Interviewer: What is the target, and where does the binder sit?

Designer: It is bacterial uS17, a protein of the small ribosomal subunit. A 73-residue helical minibinder lies across its strands and adjoining loops, a surface of mixed hydrophobic and charged side chains. All structures and binding changes here are computer predictions, not laboratory measurements.

Interviewer: The target sequence is: MAEEKQEIDPSHGPVEPSQGGQTGSGDSPRHHQEKVGIVTSAKMQKTIVVEVFRRVQHPVYKRIVTKRSKFMVHDEHKKAHEGDMVRIVESRPLSKNKRWTLKEVLREATTGV

The starting binder is: GPPPEVLADAVMRGIIRANDEGDMDVFARIVRAYPASMLYYSFRRMRRREVAAGLMDPAEALEAEEAIEEANQ

Each round mutates the template, meaning the best design so far. What happens with D20W and Y34D?

Designer: The pair is expected to hurt. In the binder, Asp20 on helix 1 grazes target Arg55, and loop residue Tyr34 hydrogen-bonds through its backbone to target Arg107. The variant cannot be placed reliably, so its contacts are unknown and neither mutation can be singled out.

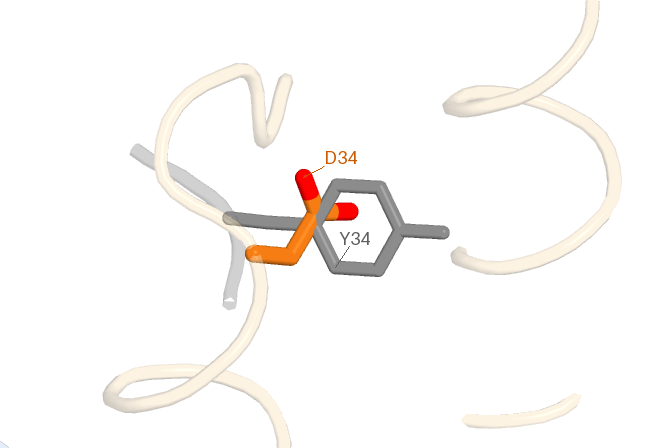
Y34D overlaid on the earlier pose, with the old side chain gray and the new one orange; target residues, blue in close-ups, are too distant to appear here. Only one of the repeated predictions is pictured each time, with dashes for its possible hydrogen bonds; the text follows the consensus of the predictions, so the two can differ.

Interviewer: What about M56L?

Designer: Predicted affinity decreases. Met56, in a binder loop, rests against target Arg68, and with leucine no dependable pose emerges. A branched side chain may follow the arginine less easily than flexible methionine does.

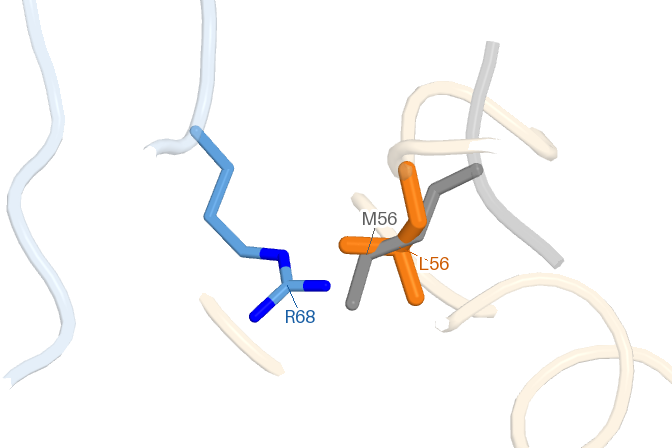
M56L overlaid on the earlier pose, with target Arg68.

Interviewer: And I68L, on helix 4?

Designer: It underperforms in silico. Binder Ile68 sits against target Ile38 and Gly83, whereas the leucine variant's placement is uncertain. The two side chains are equal in size, so shape may matter in this template.

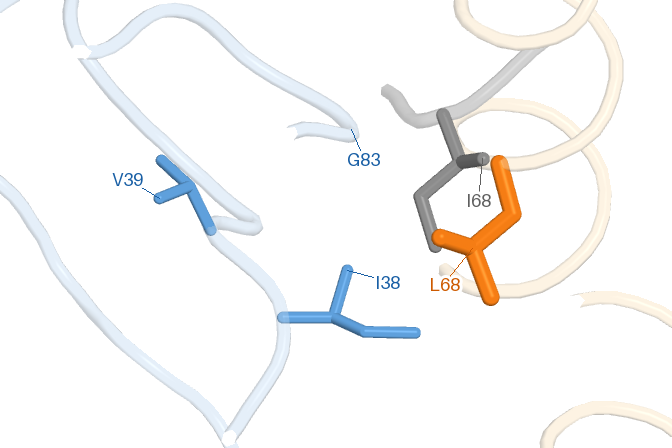
I68L with target Ile38, Val39 and Gly83.

Interviewer: How does E50Q fare?

Designer: Predicted affinity increases greatly, and this becomes the template. Glu50, on binder helix 3, leans on target Thr66. Gln50 hydrogen-bonds to that residue's backbone and packs against target Phe53. Its amide can donate a hydrogen bond, and a neutral group probably sits more comfortably beside the aromatic ring. Elsewhere, binder Asp20 gains packing and a hydrogen bond to the backbone of target Arg55, and binder Val31 settles against target Arg107.

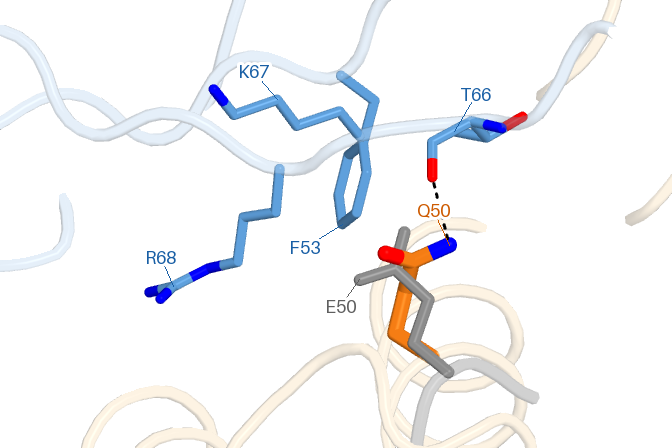
E50Q with target Phe53, Thr66, Lys67 and Arg68.

Interviewer: What does N19Y do?

Designer: The modelled interface deteriorates sharply. Asn19, on binder helix 1, hydrogen-bonds to the target backbone at Val36 and Phe53, and meets target Lys35 through packing and its own backbone. Tyrosine yields no trustworthy pose. Its large ring probably cannot reproduce the bonds of a compact amide.

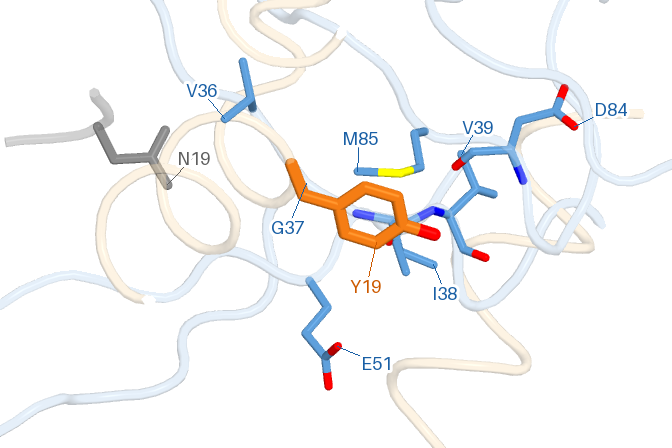
N19Y overlaid on the earlier pose, with target residues including Val36, Ile38 and Met85.

Interviewer: And R47D, on helix 3?

Designer: It is expected to reduce affinity substantially. Binder Arg47 packs against target Glu51 and forms a salt bridge with it, although it also lies near the positive target Arg68. The variant has no reliable placement, plausibly because aspartate would face Glu51 with a like charge.

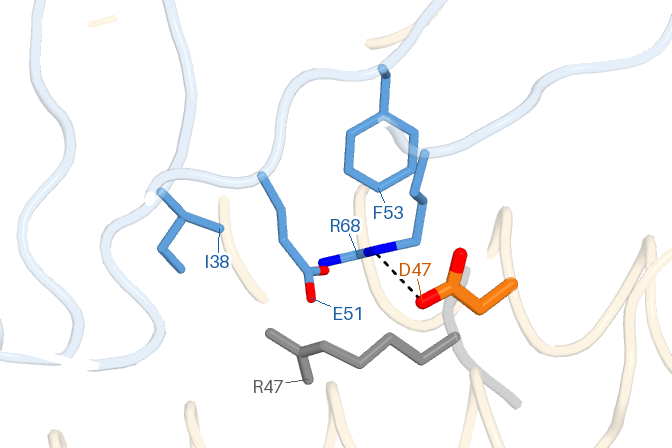
R47D with target Ile38, Glu51, Phe53 and Arg68.

Interviewer: What comes of pairing E60V with A71R?

Designer: Together they underperform in silico. Both are on binder helix 4. Glu60 forms salt bridges with target Arg68 and Lys70, while valine only brushes Arg68. Ala71 touches target Glu82; arginine keeps that contact, reaches target His81 and Ala109, and pairs with target Asp84. The lost bridges may outweigh these gains, but this round cannot separate the mutations.

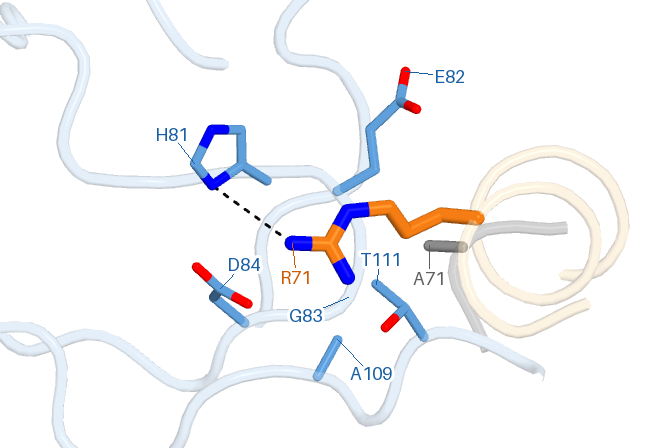
A71R with target residues including His81, Glu82, Asp84 and Ala109.

Interviewer: How about R47K with N72Y?

Designer: Predicted affinity decreases steeply. Binder Lys47 retains the salt bridge to target Glu51 and adds contact with Phe53. On helix 4, binder Tyr72 lies against target Ala109, as asparagine does. These local contacts do not explain the drop. Elsewhere, however, binder Tyr40 loses its packing against target Ile38 and Gly83 and its bond to the Gly83 backbone, so either mutation might act indirectly.

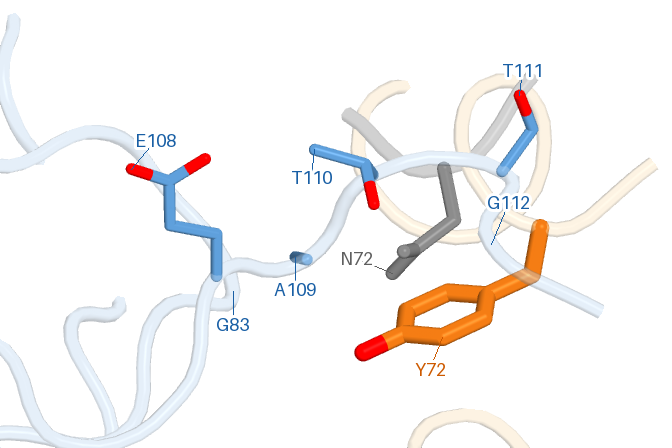
N72Y with target Gly83 and the loop from Glu108 to Gly112.

Interviewer: What about F27I and R32E, on helix 2?

Designer: Predicted affinity is about the same, so the template stays. Binder Phe27 touches target Val36 and Leu106, and isoleucine keeps only Val36. Binder Arg32 has no consistent partner in this template, and glutamate merely skims target Arg107. Small changes elsewhere, including new contacts from binder Tyr40 to target Glu108 and Ala109, may offset the lost packing.

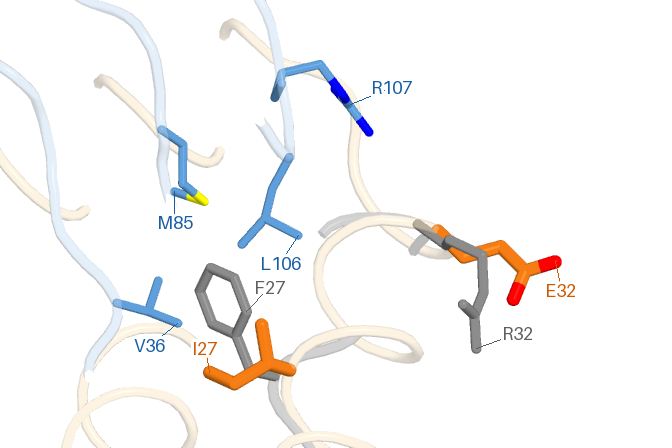
F27I and R32E with target Val36, Met85, Leu106 and Arg107.

Interviewer: What happens with Q50L?

Designer: The modelled interface improves, and Leu50 is carried forward. It gives up glutamine's hydrogen bond to the backbone of target Thr66, but packs against target Phe53, Thr66 and Arg68. That bond therefore appears dispensable. With leucine ahead of glutamine, and glutamine ahead of glutamate, the position seems to prefer an uncharged side chain that covers nonpolar surface, which even arginine offers along its stem.

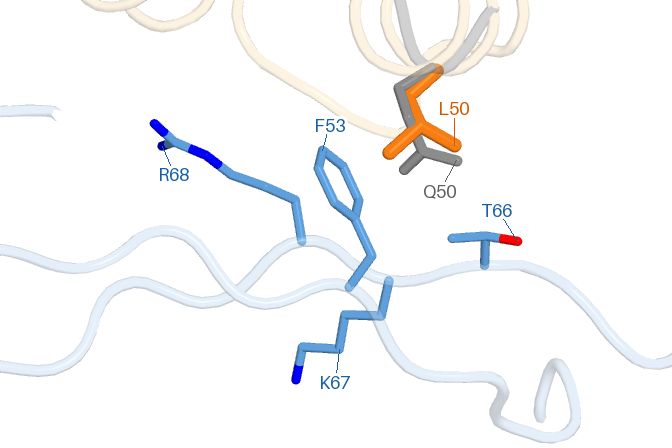
Q50L with target Phe53, Thr66, Lys67 and Arg68.

Interviewer: And N19E?

Designer: It is expected to hurt badly. Binder Asn19 again rests on target Lys35 and bonds to the backbone of Val36 and Phe53, while the glutamate variant finds no convincing pose. Glutamate is longer, and its charged side chain cannot donate hydrogen bonds. Taken with tyrosine, this suggests that asparagine's size and bonding pattern suit the site.

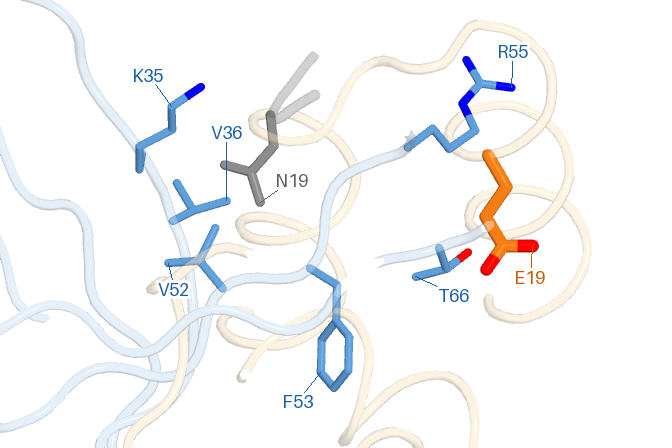
N19E overlaid on the earlier pose, with target residues including Lys35, Val36 and Phe53.

Interviewer: How do F27A and Y40R fare together?

Designer: They are expected to enhance affinity, and both enter the template. Binder Ala27 keeps target Val36 but releases Leu106. On helix 3, binder Tyr40 contacts target Ile38, Met85 and the Gly83 backbone; arginine instead hydrogen-bonds to the backbone of target Ala109. The pose shifts, bringing binder Ala28 and Val31 onto Leu106, while binder Asn19 loses its bond to target Phe53. The benefit could come from either mutation or from their combined repositioning of the binder.

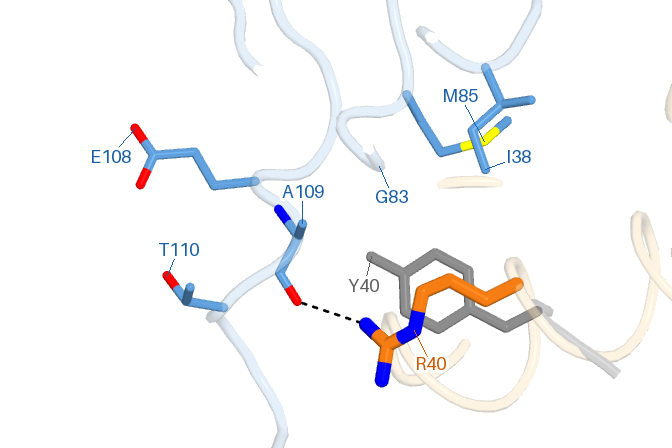
Y40R with target residues including Ile38, Gly83, Met85 and Ala109.

Interviewer: What about R47A with A64N?

Designer: The modelled interface deteriorates. Binder Ala47 loses the salt bridge to target Glu51 and hardly reaches Phe53. On helix 4, binder Ala64 touches target Thr40, but asparagine has no lasting contact. The pose moves, and binder Arg40 loses its bond to target Ala109. Both mutated positions give up a partner, so either could be responsible.

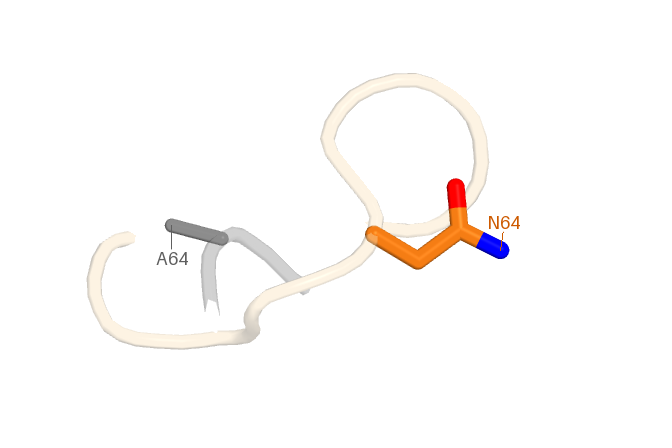
A64N with the old binder overlaid on the new pose and no target residue near enough to draw.

Interviewer: And R13D with A28T?

Designer: The pair performs about equally in silico and is not kept. On helix 1, binder Arg13 has no stable partner, whereas aspartate forms a salt bridge with target Arg55. On helix 2, binder Ala28 packs against target Leu106, while threonine only grazes Leu106 and Arg87. The effects may cancel, or both may be small.

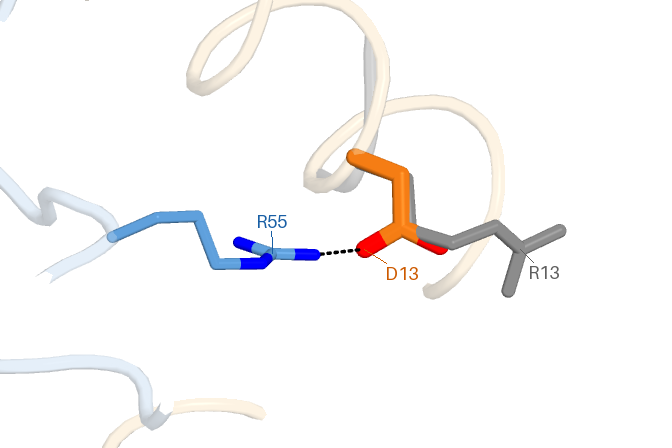
R13D with target Arg55.

Interviewer: What does I68L do on the current template?

Designer: Predicted affinity is essentially unchanged, and Ile68 stays. Leucine keeps target Ile38 but loses Gly83, and binder Asn72 leaves target Ala109. The same mutation is expected to hurt the starting design, so its cost apparently depends on the rest of the interface.

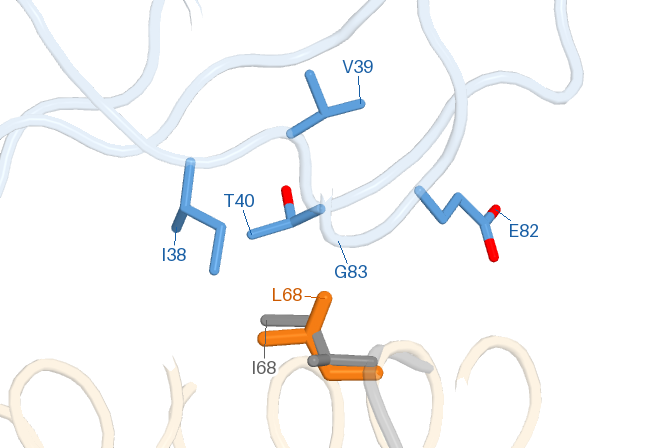
I68L with the old binder overlaid on the new pose, near target residues including Ile38 and Gly83.

Interviewer: And R47Y?

Designer: The modelled interface holds about level, so the template keeps Arg47. Tyrosine replaces the salt bridge to target Glu51 with a hydrogen bond and packs against Glu51 and Phe53. As the pose shifts, the binder gains contacts at target Val65 and Thr40 and loses packing at Glu82 and Ala109. A positive charge seems optional here if the side chain can still reach and bond to Glu51.

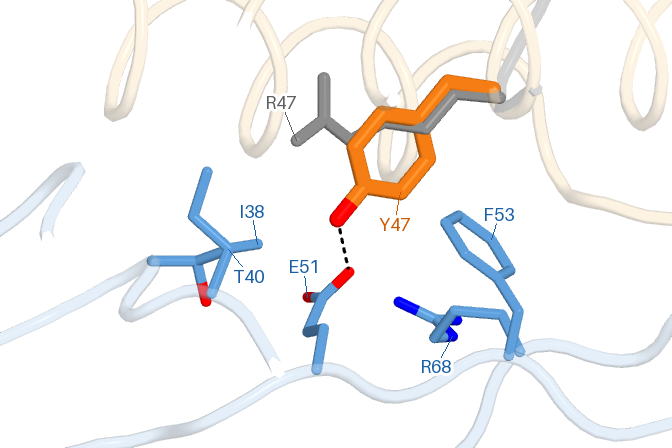
R47Y with the old binder overlaid on the new pose, near target residues including Glu51 and Phe53.

Interviewer: Which design ranks best overall?

Designer: The one carrying F27A, Y40R and E50L, which far outperforms the start in silico and has a confidently predicted interface. Its sequence is: GPPPEVLADAVMRGIIRANDEGDMDVAARIVRAYPASMLRYSFRRMRRRLVAAGLMDPAEALEAEEAIEEANQ

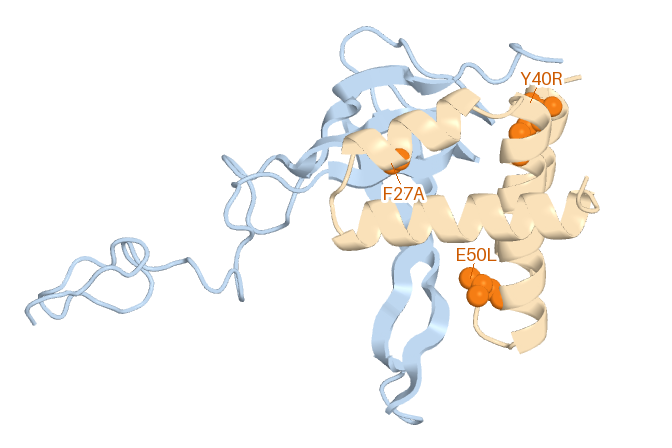
The whole final complex, with the target pale blue, the binder pale orange and the side chains that differ from the start as orange spheres.

Interviewer: What does this target want from a binder?

Designer: The predictions favor hydrophobic cover over the strands. Binder Met12, Ile16, Phe43, Met46 and Leu50 surround target Phe53, while binder Val31, Leu39 and Phe43 cover target Met85. Of these, only position 50 is varied, and leucine leads there. Alanine at binder position 27 and arginine at 40 are favored as a pair.

Around that core, the predictions favor binder Asn19 against the target backbone and a long hydrogen-bonding side chain at 47, arginine or tyrosine, facing target Glu51. Reaching Glu51 is no guarantee, as the variant with Lys47 and Tyr72 shows. They also support keeping binder Met56 and, less certainly, Glu60 beside target Arg68, with isoleucine the safer choice at binder position 68. They argue against tyrosine or glutamate at 19, aspartate at 47 and glutamate at 50.